A valine on an exposed β-strand of Streptomyces pyridoxamine 5'-phosphate oxidase was the landmark of this site: both helices of the starting 63-residue minibinder, and the loop between them, converged on it.

The target sequence: MFQSDGFRALDRQECLRLLAKVPVGRVVYTRQALPAVLPVNFSLDTDSSVLLCTSRDSDLVRAIDGVVVAFEADDFQAGTRAGWSVVITGRAAVVTDPAEHERLLRSGPDSWMPMRDGVFVRIEAGMVSGRELMGLGVRGTASTT

The starting binder: SPLDPDDPEDREAMLSWTRHLIEIIDEMMAYVRENGFDDAAEQLKNFAENKAALERLADFLAQ

Predicted complex (target, then binder):
Amino acid sequence: MFQSDGFRALDRQECLRLLAKVPVGRVVYTRQALPAVLPVNFSLDTDSSVLLCTSRDSDLVRAIDGVVVAFEADDFQAGTRAGWSVVITGRAAVVTDPAEHERLLRSGPDSWMPMRDGVFVRIEAGMVSGRELMGLGVRGTASTT
Amino acid sequence: SPLDPDDPEDREAMLSWTRHLIEIIDEMMAYVRENGFDDAAEQLKNFAENKAALERLADFLAQ
């Protein structure tokens, strides 16, 4: 759906396809009274869930296991302000099954190999939403309220 | 270069991102409400507190 400010809403399949093109996104989560946004390397599993690998004792694991979080990724071109943003909202869970942990080590990106003693966190693709900004349709500094 | 809140274009970008985070937290709250988690009340309380902090930041940046 186009807006007068040049945004187009993306459907689920478009969102998931775009996420596959970038290696880094951000986990949006809450710690008690404070918001937190943490950049992470990620991949999509075959069920479209988001996979993270992190150290076993990280504050992230303690904050998000069993909790609803969001995962955001984007790719904007600075000069044109054209690009896209995708948000996945779902429950995060630490992967505890040893067979699943081994599968993720073998099938994941090479950047995960140094963290073989860490843990994987899976974020369900419960809600998937996205927007595309069409640079030619936006003049001057865009303001979204 | 790093974002400068005294630069009007950077300030607008910071405000836009802050408002985007508020939308994300609203979607997280909606998801919790729809899915009947055992700890829904605790999660919603935490999300509401974080949303309120982001709203104060957005008000500051909009000045």
């Amino acid at each position: 759906m186009f807006q007068s400010d040049g945004f187009r809403a993306l459907d689920r399949q478009e969102c998931l396809r775009l996420l596959a093109k970038v290696p880094v996104g951000r986990v949006v989560y809450t710690r008690q009274a404070l918001p937190a946004v943490l950049p992470v390397n990620f991949s999509l599993d075959t069920d479209s869930s988001v996979l993270l690998c992190t150290s076993r004792d990280s504050d992230l694991v303690r904050a998000i296991d069993g909790v609803v979080v969001a995962f955001e990724a984007d790719d904007f071109q600075a000069g044109t302000r054209a690009g896209w943003s995708v948000v996945i909202t779902g429950r995060a869970a630490v992967v505890t099954d040893p067979a699943e942990h081994e599968r993720l080590l073998r099938s994941g990106p090479d950047s995960w190999m140094p963290m073989r003693d860490g843990v994987f966190v899976r974020i369900e693709a419960g809600m998937v939403s996205g927007r595309e900004l069409m640079g030619l349709g936006v003049r001057g500094t865009a303001s979204t309220t | 270069s790093p974002l400068d809140p005294d630069d009007p274009e950077d300030r607008e970008a910071m405000l836009s991102w802050t408002r985007h985070l508020i939308e994300i937290i609203d979607e997280m709250m909606a998801y919790v409400r729809e899915n009947g988690f055992d700890d829904a009340a605790e999660q919603l309380k935490n999300f509401a507190e974080n949303k309120a902090a982001l709203e104060r930041l957005a008000d500051f940046l909009a000045q």

All structures and binding outcomes here came from prediction, not from measurement.

That valine, target V68, met binder M28, Y31 and V32 from helix 1, F37 from the loop, and Q43 and F47 from helix 2. Helix 1 also lay across target V28, V37, E72 and V87, while helix 2 continued past target T30 toward P35. Each variant was compared with the parent sequence, the best design up to that point.

## Variant 1: E12D/Q43Y

E12D/Q43Y was predicted to weaken binding and was not kept. Binder position 12, in helix 1, had no stable contact with the target as either acid. In helix 2, tyrosine preserved the glutamine's contact with target V67 and the hydrogen bond to the V68 backbone. It also packed against V68, while binder M28 and F47 lost their contacts with that valine. The larger ring may have gained its place at its neighbors' expense.

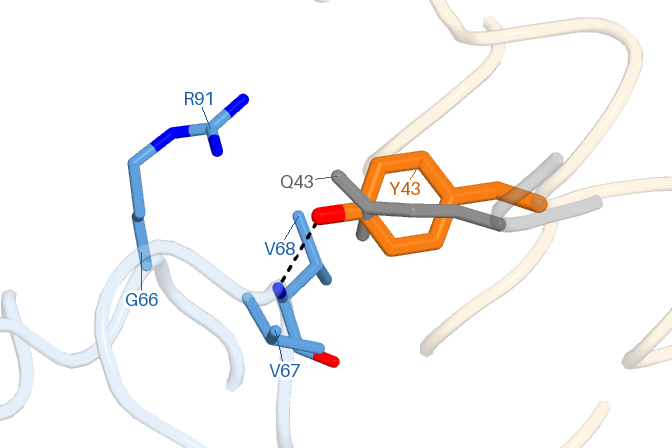
Q43Y beside target G66, V67, V68 and R91, with the old side chain in gray, the new one in orange and target residues in blue. Dashes in these pictures mark polar contacts in a single prediction; the description keeps to bonds found in a majority of the models.

## Variant 2: V32P/N50Q

V32P/N50Q was computed to be strongly unfavorable and was discarded. Binder V32 had touched target V68, and N50 had rested against target T30, L34 and P35. The variant could not be placed reliably, so its contacts were unknown. Proline lacks the backbone amide hydrogen that a helix uses and may have disrupted helix 1, although the longer side chain at 50 could also have contributed.

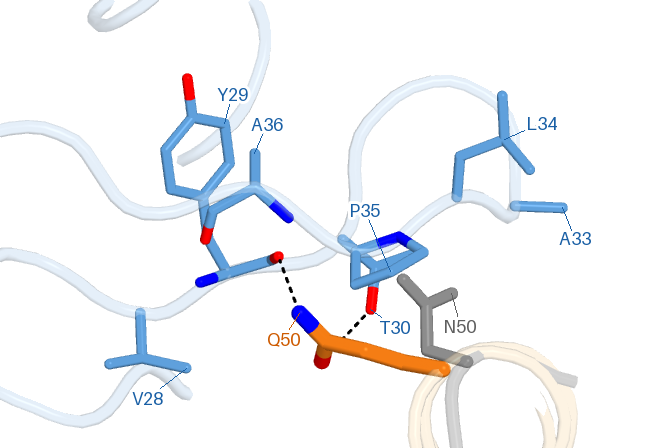
N50Q with target T30, A33, L34 and P35.

## Variant 3: E27M/M28L

The E27M/M28L variant was predicted to bind worse, leaving the parent sequence unchanged. In helix 1, methionine at 27 packed against target V87, which glutamate had only grazed. Leucine at 28 retained target V68, V69, A70 and T89 as partners, and helix 2 gained contacts with target T30 and V68. These contacts did not explain the decline.

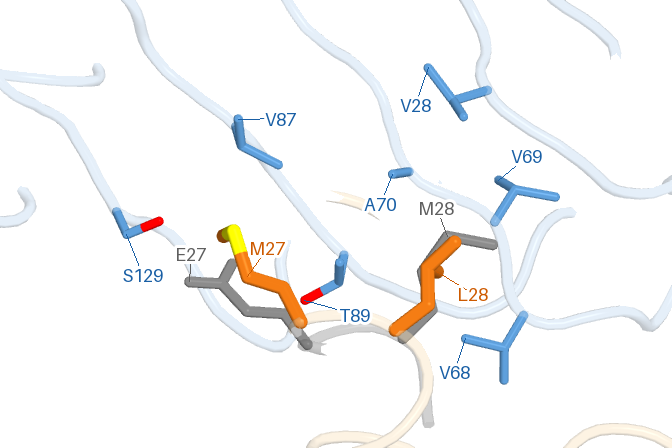
E27M and M28L with target V68, V69, A70, V87 and T89.

## Variant 4: I24K/F37D

I24K/F37D was predicted to weaken binding greatly and was dropped. Binder I24 had sat against target V28, E72 and V87, and the loop residue F37 against target V68 and R91. No dependable binding arrangement emerged for the variant. Both substitutions put charges where hydrophobic side chains had covered valines, and the cost of stripping water from a charge was a plausible cause.

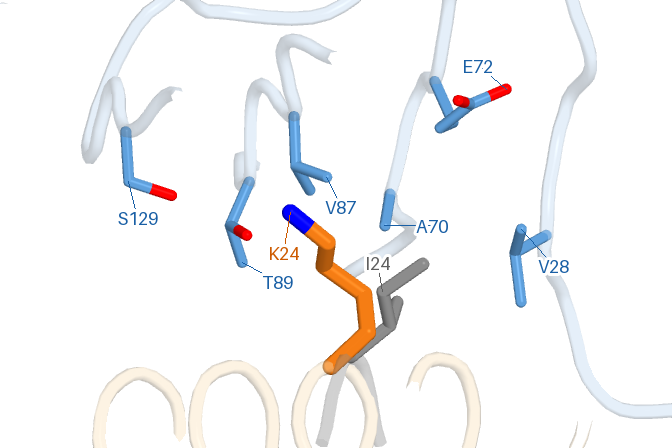
I24K, with the variant laid onto the earlier design's pose, among target V28, A70, E72 and V87.

## Variant 5: E12A/W17Q

With E12A/W17Q, the design was predicted to bind far worse, and the parent sequence stood. Binder E12 had no lasting target contact, whereas W17, also in helix 1, had lain against target R26 and E72. The variant's position on the target was uncertain. Loss of the broad indole surface seemed the likelier cause, though neither substitution was tested alone.

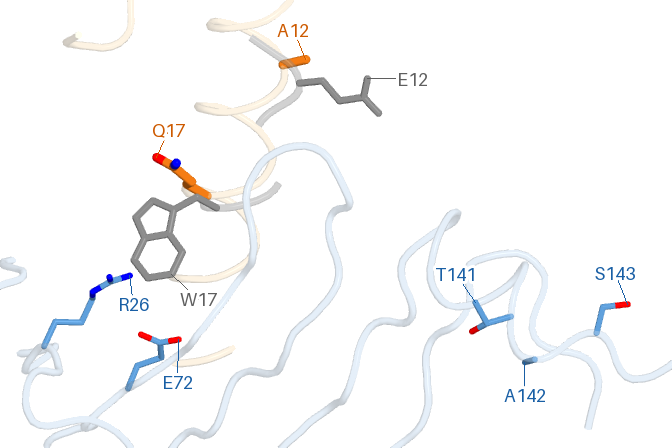
E12A and W17Q, shown with target R26 and E72.

## Variant 6: Y31K/F37L

Y31K/F37L was computed to be highly unfavorable and was set aside. Binder Y31 had covered target V68, T89, G90, G126 and M127 and hydrogen-bonded to target E124. The variant had no trustworthy pose. A charged lysine probably suited this largely uncharged patch poorly, and leucine may not have replaced the ring of binder F37 against target V68 and R91.

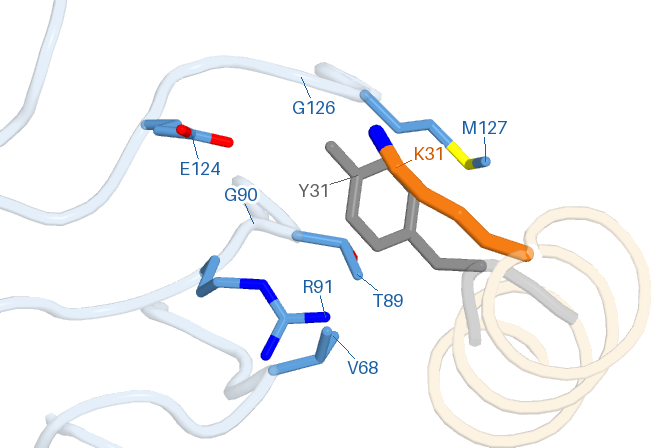
Y31K amid target V68, T89, G90, E124 and M127.

## Variant 7: Q43F/F47Y

Q43F/F47Y was predicted to weaken binding sharply and was not retained. Phenylalanine at 43 touched target V68 but gave up the V67 contact and the hydrogen bond to the V68 backbone. Tyrosine at 47 left target V68, lying against Y29 and T30 and bonding to the T30 backbone. Binder M28 also lost target V68. New polar contacts at target T30 apparently could not offset the disturbed fit around the valine.

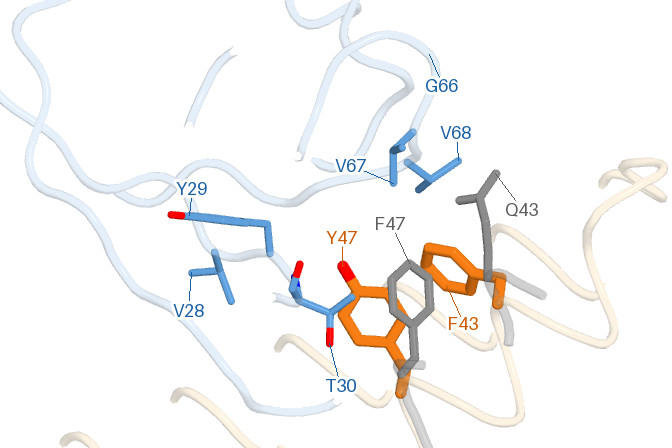
Q43F and F47Y with target Y29, T30, V67 and V68.

## Variant 8: M28K/N50V

The M28K/N50V variant was predicted to bind much worse and was discarded. Binder M28 had occupied the middle of the interface, against target V68, V69, A70 and T89. With no reliable pose to inspect, burial of a lysine there was only a likely explanation. Valine at 50, β-branched and a modest helix former, may have added to the cost.

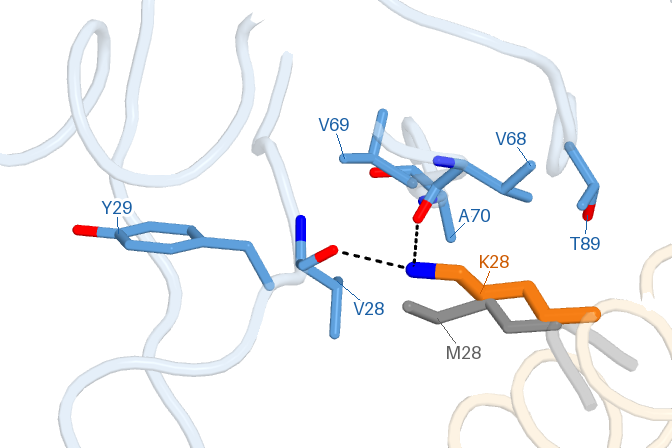
M28K facing target V68, V69, A70 and T89.

## Variant 9: H20F/E27K

H20F/E27K was predicted to strengthen binding, and both substitutions entered the parent sequence. In helix 1, histidine at 20 had only brushed target E72, S85 and V87; phenylalanine packed against E72 and V87. Lysine at 27 remained as peripheral as the glutamate had been. Elsewhere, binder W17 reached target V37, and binder N50 bonded to the backbone of target R31. Better nonpolar coverage by F20 was a reasonable reading, but its effect was not separated from that of the charge reversal.

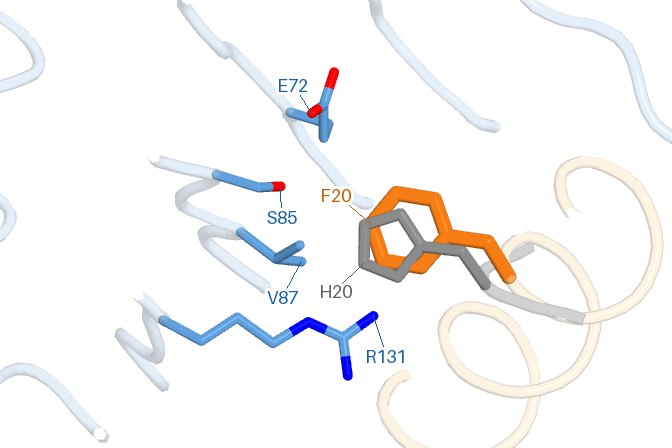
H20F beside target E72, S85, V87 and R131.

## Variant 10: I25Y/F47H

I25Y/F47H was computed to be favorable and was carried forward. Binder I25, in helix 1, had scarcely reached target T30. Tyrosine packed against target T30 and P35 and hydrogen-bonded to the T30 side chain and the backbone of Y29 and T30. Histidine at 47 exchanged phenylalanine's packing for hydrogen bonds to target T30 and the V68 backbone, and binder Q43 gained one to the target G66 backbone. Together, the new side chains seemed to satisfy polar groups along the strands that their nonpolar predecessors could not.

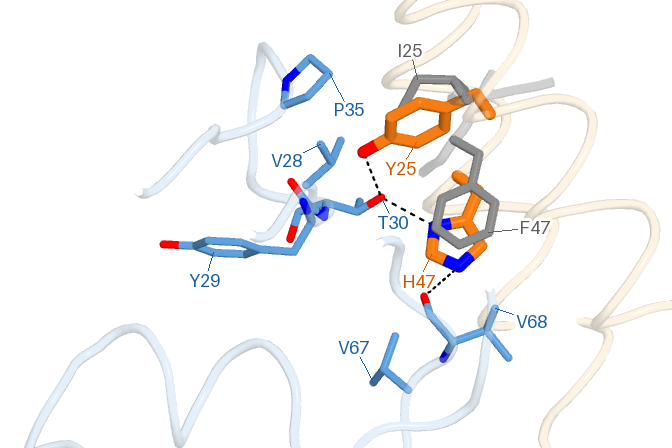
I25Y and F47H with target Y29, T30, P35 and V68.

## Variant 11: M29I/Q43V

M29I/Q43V was predicted to weaken binding severely and was dropped. Binder M29, in helix 1, had no consistent target contact, but Q43 had touched target V67 and bonded to the backbone of G66 and V68. The variant's placement was unresolved. Valine's short side chain could offer no hydrogen bonds, and isoleucine at 29 may have disturbed the binder's own packing.

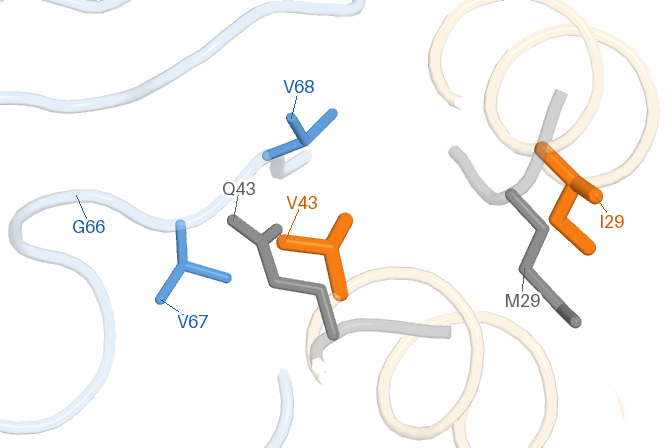
M29I and Q43V, shown with target G66, V67 and V68.

## Variant 12: D39N/N50A

The D39N/N50A variant was predicted to bind better and became the parent sequence. In the binder loop, aspartate at 39 had hardly touched target G66, whereas asparagine hydrogen-bonded to its backbone. Alanine at 50 kept the packing against target T30, L34 and P35, and the bond to target R31 gave way to a backbone-to-backbone one with A33. Binder E49 also regained target A33. A new donor in the loop and a closer approach by helix 2 may have outweighed the hydrogen bonds lost from binder Y25, Y31 and Q43.

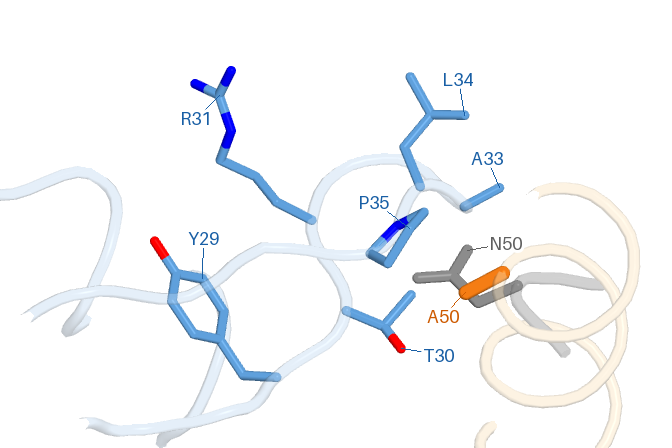
N50A beside target T30, R31, A33, L34 and P35.

## Variant 13: Y31L/E49Q

Y31L/E49Q was computed to be about neutral and was not adopted. Leucine at 31 kept target V68, T89, G90 and M127, losing only G126, and glutamine at 49 touched target A33 as glutamate had. The tyrosine's bond to target E124 was already absent in the parent sequence. Alongside the earlier lysine variant, this suggested that hydrophobic bulk mattered more at 31 than the hydroxyl.

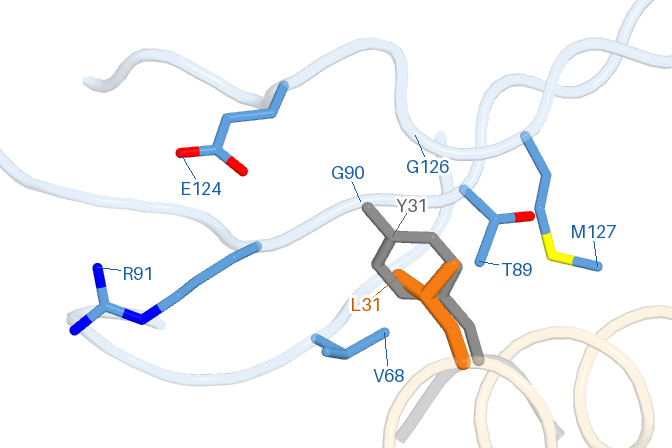
Y31L with target V68, T89, G90, G126 and M127.

## Variant 14: F20R/A50F

F20R/A50F was computed to be very unfavorable and was discarded. Arginine at 20 traded packing against target E72 and V87 for a hydrogen bond to S85, and brought its positive charge near target R131. Phenylalanine at 50 lost target T30 and the backbone bond to A33, while binder Y25 and E49 lost target P35 and A33, respectively. Both charge repulsion and a ring wedging helix 2 outward were plausible causes.

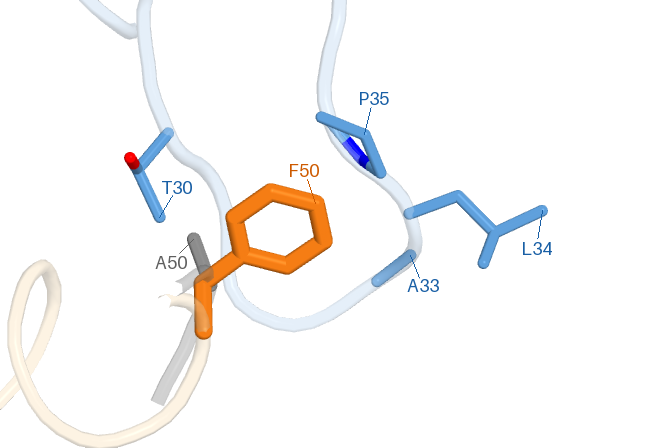
A50F with target T30, A33, L34 and P35.

## Variant 15: Y25F/E49T

Y25F/E49T was predicted to leave binding essentially unchanged, so the parent sequence stood. Phenylalanine at 25 lost the hydrogen bonds to target Y29 and T30 but packed against V28, Y29 and P35. Threonine at 49 still touched target A33, although binder A50 lost its backbone bond there. The ring at 25 therefore appeared to matter more than its hydroxyl, and the A33 bond did not seem essential.

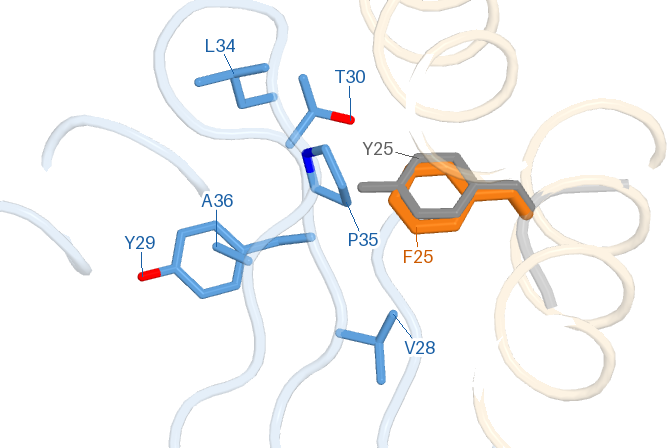
Y25F among target V28, Y29, T30 and P35.

## Variant 16: H47V/A50I

With H47V/A50I, the design was predicted to bind far worse, and neither substitution was kept. Valine at 47 only skimmed target T30 and made none of histidine's hydrogen bonds. Isoleucine at 50 touched target T30, A33, L34 and P35 without the backbone bond, and binder L54 lost target P35. Helix 2 may have had too little reach at one position and too much bulk at the other.

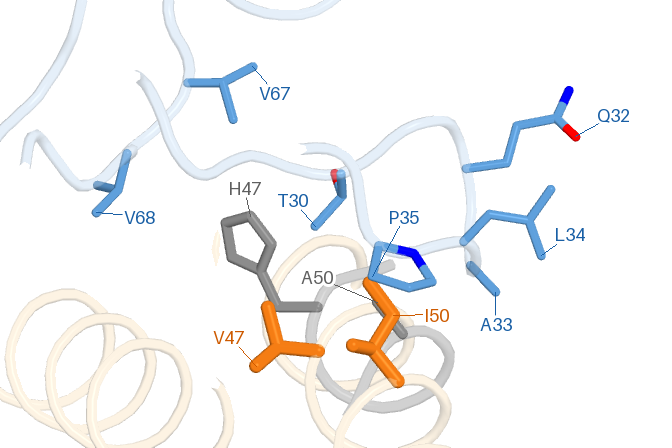
H47V and A50I with target T30, A33, L34, P35 and V68.

## The final design

The best design was variant 12, which carried H20F/I25Y/E27K/D39N/F47H/N50A and was predicted to bind far better than the starting binder.

Its sequence: SPLDPDDPEDREAMLSWTRFLIEIYDKMMAYVRENGFDNAAEQLKNHAEAKAALERLADFLAQ

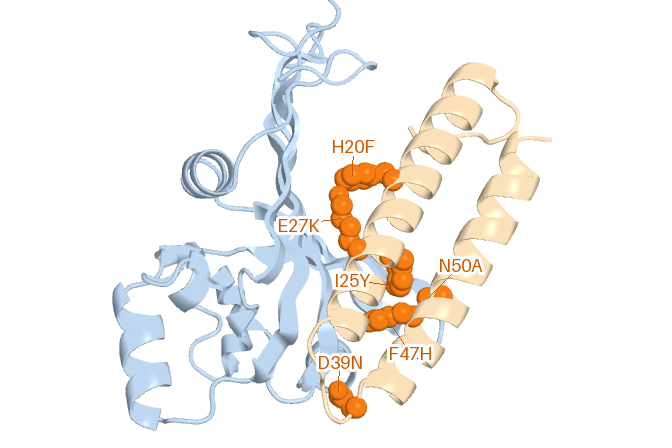
The final complex, with the target in pale blue, the binder in pale orange and the side chains that differ from the start as orange spheres.

## What this target wanted from a binder

Because substitutions came in pairs, preferences at single positions remained inferences. The predictions favored a hydrophobic face on helix 1: F20, L21, I24 and M28 over the sheet bearing target V28, V37, A70 and V87, an aromatic ring at 25 toward target P35, and tyrosine or leucine at 31. Binder V32 and F37 completed the cover around target V68.

Along the exposed target backbone at G66 and V68, and at target T30, they favored hydrogen-bonding side chains: binder N39, Q43 and H47. Alanine appeared to suit position 50, close against target L34 and P35, while position 49 tolerated glutamate, glutamine or threonine.

The predictions disfavored variants with a charge at binder position 20, 24, 28, 31 or 37, proline at 32, or glutamine in place of W17. They also argued against aromatic residues or valine at 43, tyrosine or valine at 47, and bulky or β-branched side chains at 50.